# Reading the interface between a minibinder and MlpB

MlpB is a bacterial protein, and the sequence used here may be one domain of it. Its binding site consists mostly of loops, with a few helical residues and one from a strand.

Target sequence: MTKDGLPKELVCMVNNMYMGKKQFPVEFADKMYYGCCEMCVKTIKNESQVREALDPVTGKKVDKSSAFIALKKGSTNGDVEYFESEQNYKKYLAQTL

Starting minibinder, 93 residues: SSREEMMEAVARFLMRNGLEREDARQMAENYVDWYEMEREEWRRRGGRGRDEEEEERRIMDQMMRRVRRHLRKLYERPEFREEVRRRRRRRRS

Modelled complex:
């Protein structure tokens, strides 16, 4: 699928899982994040580490609000990965599992 | 089972595992909606008859695995564990 990027508003960014349903929005510093309940909303507001992930290709921090988000290879549970760019995601896809 | 029954069961499970009632209800709604979307997708693929009951059980099992994984990720956070402990002390008083 050439459109493997997931809409961020369908992802719970506390558990890093694709939920397939519109999540509760959280605005922080003019950026939008999403969570599945009031507890997740508070967590995103209060904890900077929850707003960030590591790009699995480069190992660098990426802000979840601007990441390219896709399903983790091999996961049947909706786990997602966050990438700095679609280009990094394409490199990830080329890797052998 | 009906949507309401699934909502109640998942929410009860989540509350037993430390979530406040409203958080548990919100989370349960996410997973039951996921279940319904998966079931609808299977039906759109032409799913019918005897296979429907088996597929519904498979999707239900997938939903519960996601619920349990979500809980595990929450319990990896010290702030969540402390909050659960604090609330349980309050309920016992």
């Amino acid at each position: 699928m050439t459109k493997d990027g997931l809409p961020k508003e369908l992802v719970c960014m506390v558990n890093n899982m694709y939920m397939g349903k519109k999540q509760f929005p959280v605005e922080f510093a003019d950026k939008m994040y999403y969570g599945c309940c009031e507890m997740c909303v508070k967590t995103i507001k209060n904890e900077s580490q929850v707003r960030e992930a590591l790009d699995p290709v480069t190992g660098k921090k990426v802000d979840k609000s601007s990441a390219f988000i896709a399903l983790k290879k091999g996961s049947t549970n909706g786990d997602v990965e966050y990438f700095e760019s679609e280009q990094n995601y394409k490199k990830y896809l080329a890797q052998t599992l | 089972s009906s949507r309401e029954e699934m909502m109640e069961a998942v929410a009860r499970f989540l509350m037993r595992n430390g979530l406040e009632r409203e958080d548990a209800r919100q989370m349960a709604e996410n997973y039951v909606d996921w279940y319904e979307m998966e079931r609808e997708e299977w039906r759109r693929r032409g799913g019918r008859g005897r296979d429907e009951e088996e597929e519904e059980r498979r999707i239900m099992d997938q939903m519960m695995r996601r619920v349990r994984r979500h809980l595990r990720k929450l319990y990896e956070r010290p702030e969540f564990r402390e909050e659960v402990r604090r609330r349980r002390r309050r309920r016992r008083s």

The binder's helix 2 lies against the target from M19 to F24 and from C36 to M39. Helix 3 meets the target loops around N15 and N77, while the following loop and helix 4 face M39, T43 and E47.

All structures and outcomes here come from computation, and none was measured in a laboratory. Each candidate is made from the best design so far and compared with it.

## Helix 3 and the target loops

What does H70M do to the binder, whose histidine rests against target N15 and hydrogen bonds to it?

Result: Predicted affinity increases, and H70M is carried forward. M70 touches N15 without the hydrogen bond, while binder K73 gains contacts with target M17 and the N16 backbone. Binder R66 loses its bond to target N77, and R77 leaves target T43. A flexible chain may fit this loop better than a ring.

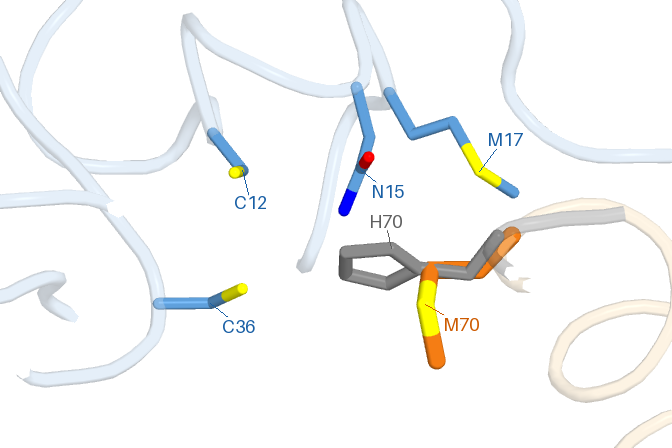
H70M beside target N15, M17 and C36, with the old side chain gray, the new one orange and target residues blue. Dashes in these pictures mark polar contacts in a single prediction; the discussion ignores those that don't recur across predictions.

How does Q62H+R69S fare? Binder Q62 has no steady partner, while R69 lies against target N77 and forms a salt bridge with D79.

Result: The pair is predicted to improve binding and joins H70M in the best design so far. H62 hydrogen bonds to the target's T76 backbone, and S69 still touches N77. The new bond may outweigh the lost salt bridge, but neither substitution can be credited alone.

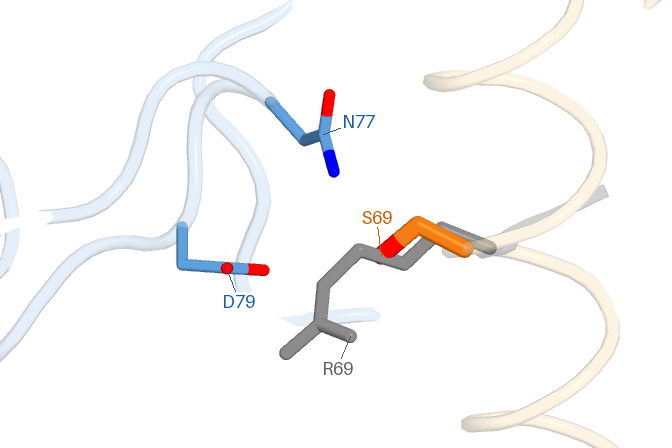
R69S with target N77 and D79.

What follows from E29Q+M70F, given that binder E29 forms a salt bridge with target K21 and M70 touches N15 and M17?

Result: Predicted affinity decreases. Q29 only grazes K21, F70 keeps N15 but loses M17, and binder K73 loses its bond to the target's N16 backbone. The rigid ring may unsettle this loop contact, though the two substitutions are not separated.

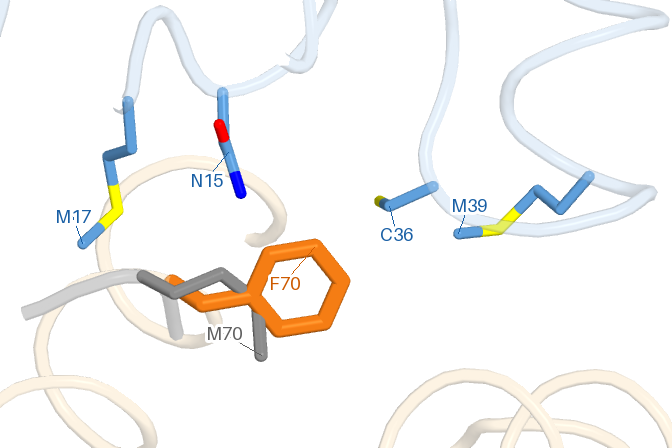
M70F among target N15, M17, C36 and M39.

## Around target C37, M39 and N15

Binder Q26 touches target F24 and C37 and hydrogen bonds to the E38 backbone, while R77 pairs with target E47. What is the effect of Q26A+R77Q?

Result: The candidate is far less likely to bind, by the model. A26 retains only F24, and Q77 just brushes T43 and V50. Losing a backbone bond and a salt bridge together is a plausible cause.

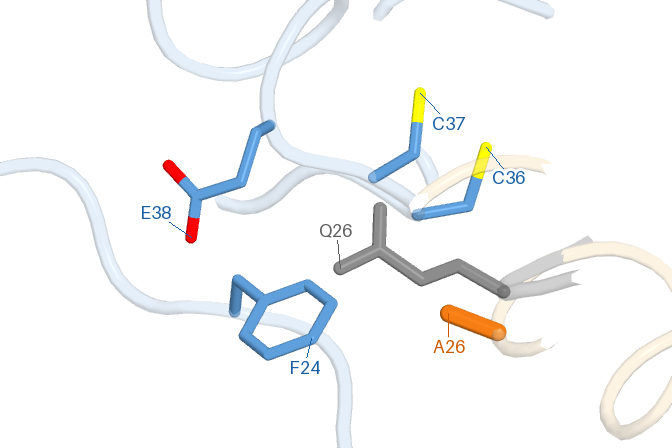
Q26A beside target F24, C37 and E38.

What about D23M? The binder's aspartate sits against target C37 and M39 and hydrogen bonds to the backbone of E38 and M39.

Result: Predicted affinity falls steeply. The model cannot place this binder with confidence, so its contacts are unknown. Methionine is longer and has no side-chain oxygen, which probably makes it a poor partner for backbone amides.

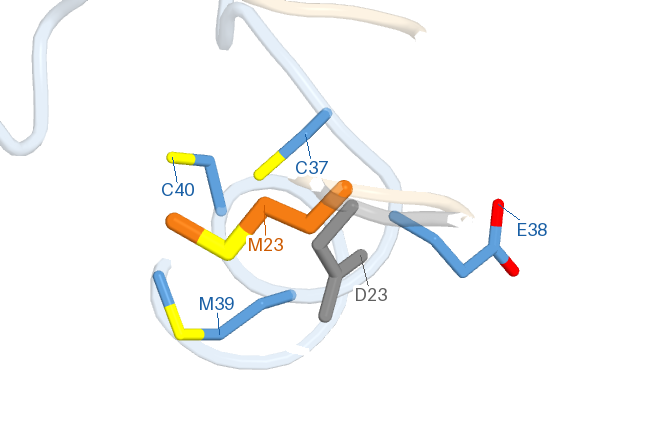
D23M laid onto the earlier design's pose, near target C37, E38 and M39.

Binder K73 hydrogen bonds to the target backbone at N15 and N16, touches M17 and pairs with D79. How does K73R compare?

Result: It is predicted to impair binding. R73 keeps the salt bridge and touches N15, but loses both backbone bonds and sits near the like charge of target K72. Positive charge alone seems insufficient, and lysine's compact tip probably fits the loop better.

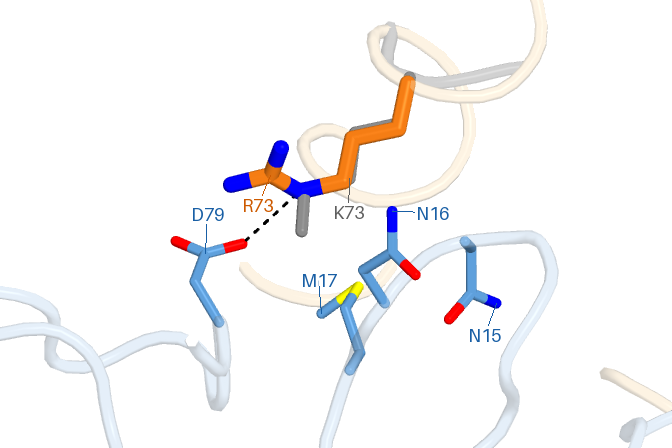
K73R with target N15, N16, M17 and D79.

What happens with M27N, where the binder's methionine rests on target C36 and C37?

Result: Predicted affinity decreases sharply, and no reliable bound arrangement emerges. The cysteines offer a largely nonpolar surface, which a shorter, polar asparagine is unlikely to cover well.

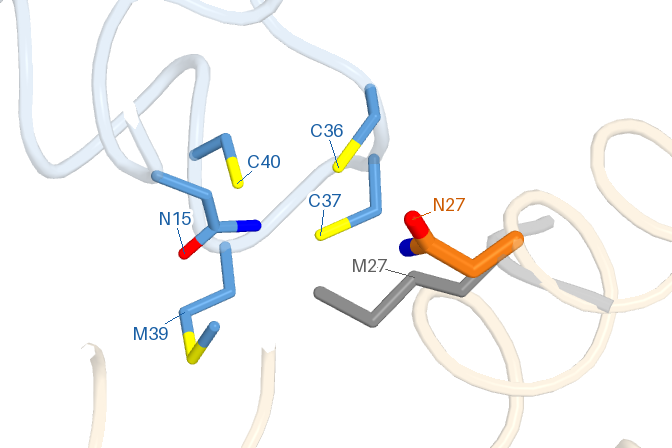
M27N superimposed on the earlier design's pose, beside target C36, C37 and C40.

Binder L74 touches target N15 and M39, and F80 also leans on M39. Where does L74Q+F80L lead?

Result: By the model, binding becomes much less likely. Q74 scarcely reaches either partner, L80 still meets M39, and binder D23 no longer nestles against it. Together the substitutions probably thin the hydrophobic cover around this target methionine.

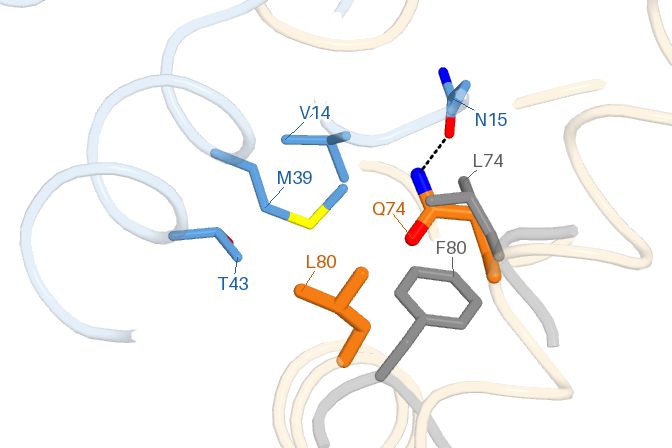
L74Q+F80L with target V14, N15, M39 and T43.

What does M70Q change, with the binder's methionine lying against target N15 and M17?

Result: Predicted affinity is about the same, and M70 stays. Glutamine touches the same residues, suggesting that a flexible chain of similar length matters more here than hydrophobicity.

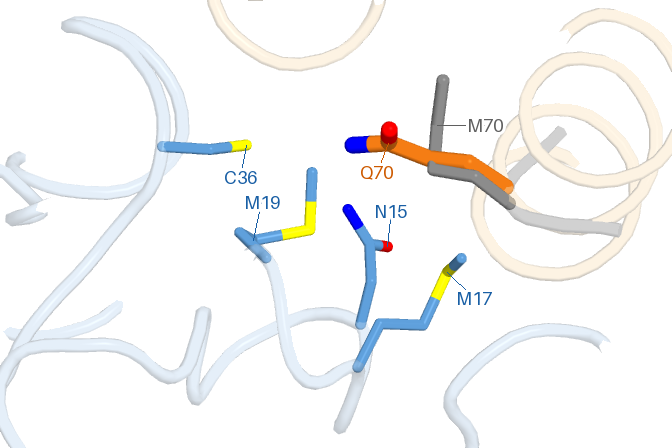
M70Q beside target N15, M17, M19 and C36.

## Helix 2, from target K21 to M39

Binder E29 pairs with target K21, while N30 touches M19 and hydrogen bonds to Q23. How does E29A+N30E turn out?

Result: The pair is predicted to impair binding severely. A29 has no lasting contact, and E30 takes over the K21 salt bridge and keeps Q23 but leaves M19. Binder Q26 also loses target F24. The relocated charge apparently cannot make up for the disturbed packing.

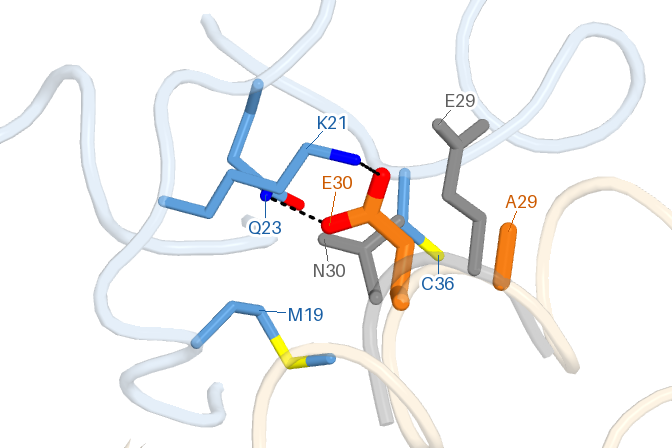
E29A+N30E with target M19, K21 and Q23.

What comes of Q26A+R66G? Binder Q26 contacts target F24, C37 and the E38 backbone, while R66 touches N77 and hydrogen bonds to the Y18 backbone.

Result: Predicted affinity drops greatly, and the model finds no dependable placement. Both substitutions remove side chains that bond to the target backbone, and glycine may also destabilize helix 3. Their shares of the loss are unknown.

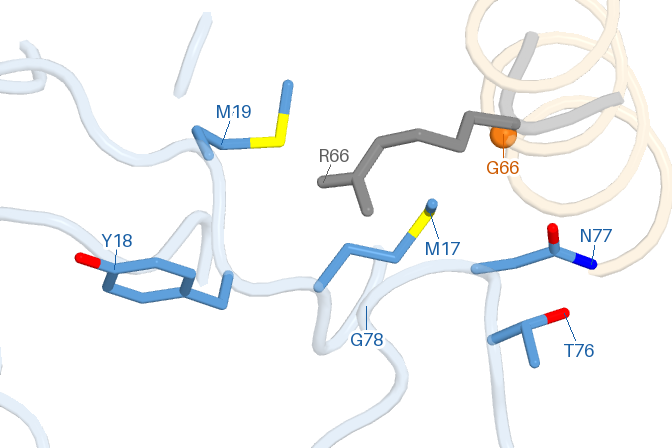
R66G laid onto the earlier design's pose, near target M17, Y18 and N77.

How does E29N alone affect the binder, whose glutamate forms a salt bridge with target K21?

Result: Predicted binding is essentially unchanged, and E29 is retained. N29 hardly reaches K21, so this salt bridge looks dispensable, perhaps because binder D33 also pairs with that lysine. This hints that M70F and N30E weigh more than their partners at position 29 in the earlier pairs.

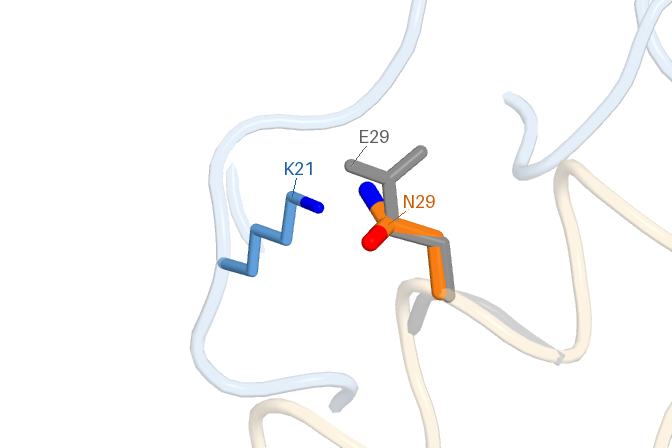
E29N beside target K21.

Binder D23 bonds to the target backbone at E38 and M39, and M70 touches N15 and M17. What does D23S+M70Q do?

Result: The candidate is about as likely to bind, by the model, and is not adopted. S23 keeps the C37 contact and the M39 backbone bond, and Q70 keeps both its neighbors. A small hydrogen-bonding group seems sufficient at position 23, even without a charge.

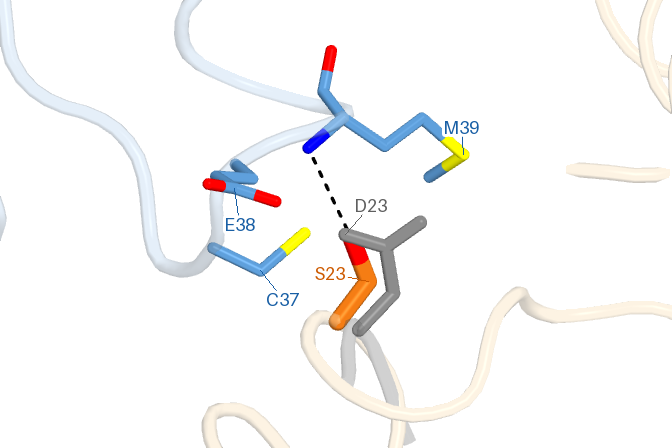
D23S with target C37, E38 and M39.

And D23H, replacing the same aspartate that touches target C37 and bonds to the E38 and M39 backbone?

Result: A large decrease in predicted affinity follows. H23 touches all three residues but makes neither hydrogen bond. Alongside serine and methionine, this suggests that the position needs a short side chain able to bond to the backbone.

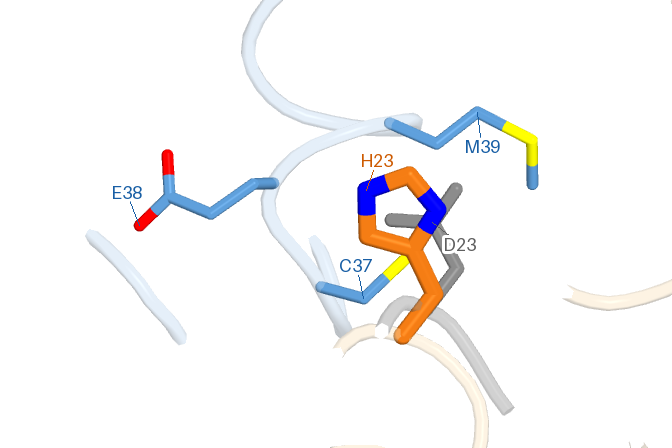
D23H against target C37, E38 and M39.

## The T76 and N15 loops and the E47 edge

Binder H62 hydrogen bonds to the target's T76 backbone, and E79 sits near the like charge of target E47. What is the outcome of H62Y+E79S?

Result: Predicted affinity decreases. Y62 keeps the backbone bond and adds packing against T76, while S79 hydrogen bonds to E47. These contacts look favorable and do not explain the loss.

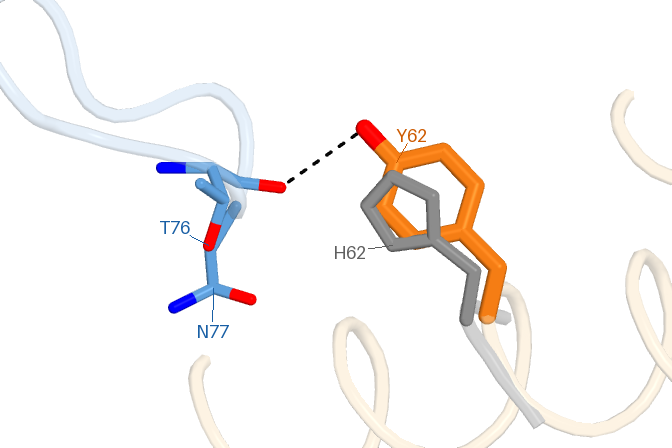
H62Y with target T76 and N77.

How does M70W+R77N fare, where binder M70 touches target N15 and M17 and R77 forms a salt bridge with E47?

Result: The model rates binding far less likely. W70 keeps both neighbors, reaches C36 and makes a backbone hydrogen bond with N15, but binder N77 has no steady partner. Hydrogen bonds from binder N30 to target Q23 and from binder K73 to target N16 disappear. The bulky ring, the lost salt bridge or both may be responsible.

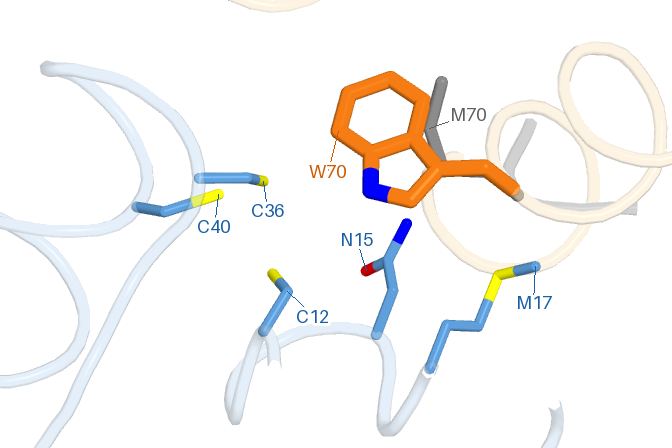
M70W among target N15, M17, C36 and C40.

Binder Q26 meets target F24, C37 and the E38 backbone, and R66 meets N77 and the Y18 backbone. What does Q26E+R66K bring?

Result: It is predicted to impair binding. E26 preserves the glutamine's contacts, while K66 bonds to the backbone of N77 instead of Y18. That switch could be costly, as could a new negative charge near target E38.

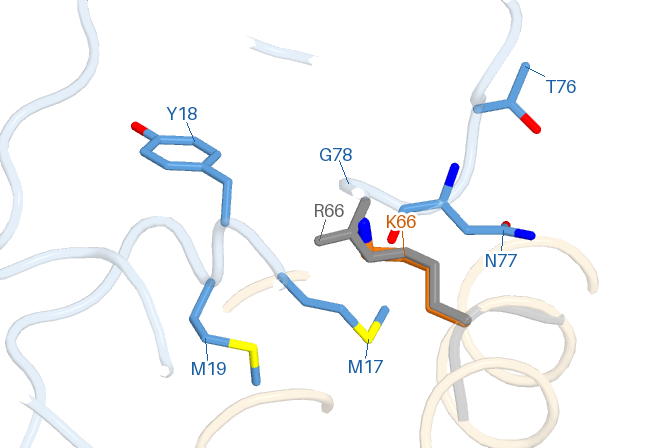
R66K beside target Y18, T76 and N77.

What happens with R65F+K73F? Binder R65 only skims target N77, while K73 engages M17, D79 and the backbone of N15 and N16.

Result: Predicted affinity decreases by a wide margin. F65 rests on N77 and F73 on V14, but the lysine's hydrogen bonds and salt bridge are gone. Contacts gained elsewhere apparently do not compensate. The loss agrees with K73R, although R65F may contribute.

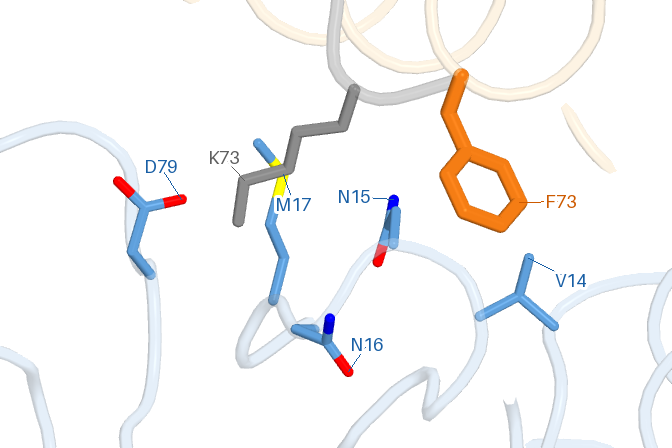
K73F with target V14, N15, N16 and D79.

## The whole interface

The best design overall carries Q62H+R69S+M70 in place of the starting residues, that is, H70M followed by Q62H+R69S. Its interface is modelled with confidence, and its predicted affinity is far higher than at the start.

Final sequence: SSREEMMEAVARFLMRNGLEREDARQMAENYVDWYEMEREEWRRRGGRGRDEEEEERRIMDHMMRRVRSMLRKLYERPEFREEVRRRRRRRRS

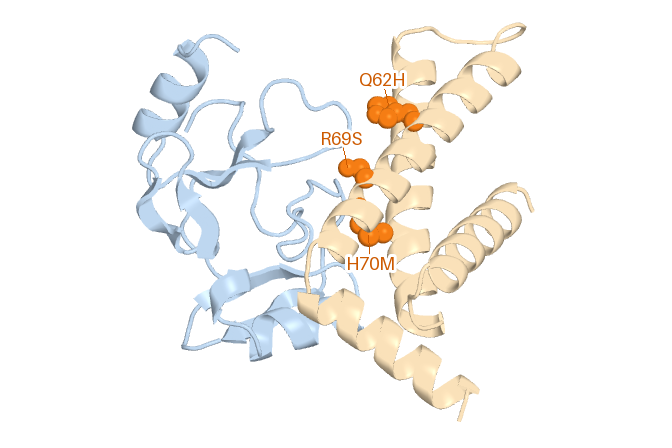
The final complex, with the target pale blue, the binder pale orange and side chains that differ from the start as orange spheres.

The predictions favor a binder that hydrogen bonds to MlpB's exposed backbone. The clearest cases are a short aspartate or serine at binder position 23, facing target E38 and M39, and lysine at 73, reaching N15 and N16 while pairing with D79. Paired substitutions also support keeping binder Q26, R66 and the R77 salt bridge, and choosing H62 together with S69.

For packing, the model prefers binder M27 over the target's cysteines and, judged as a pair, L74 and F80 around target M39. Position 70 suits a flexible methionine or glutamine, while position 29 can give up its charge.

The predictions argue against large side chains at 23, a short polar one at 27, and arginine at 73. With less certainty, they also disfavor aromatic rings at 70 and 73 and glutamate at 30. On this surface, added bulk is not expected to repay the loss of a well-placed backbone hydrogen bond.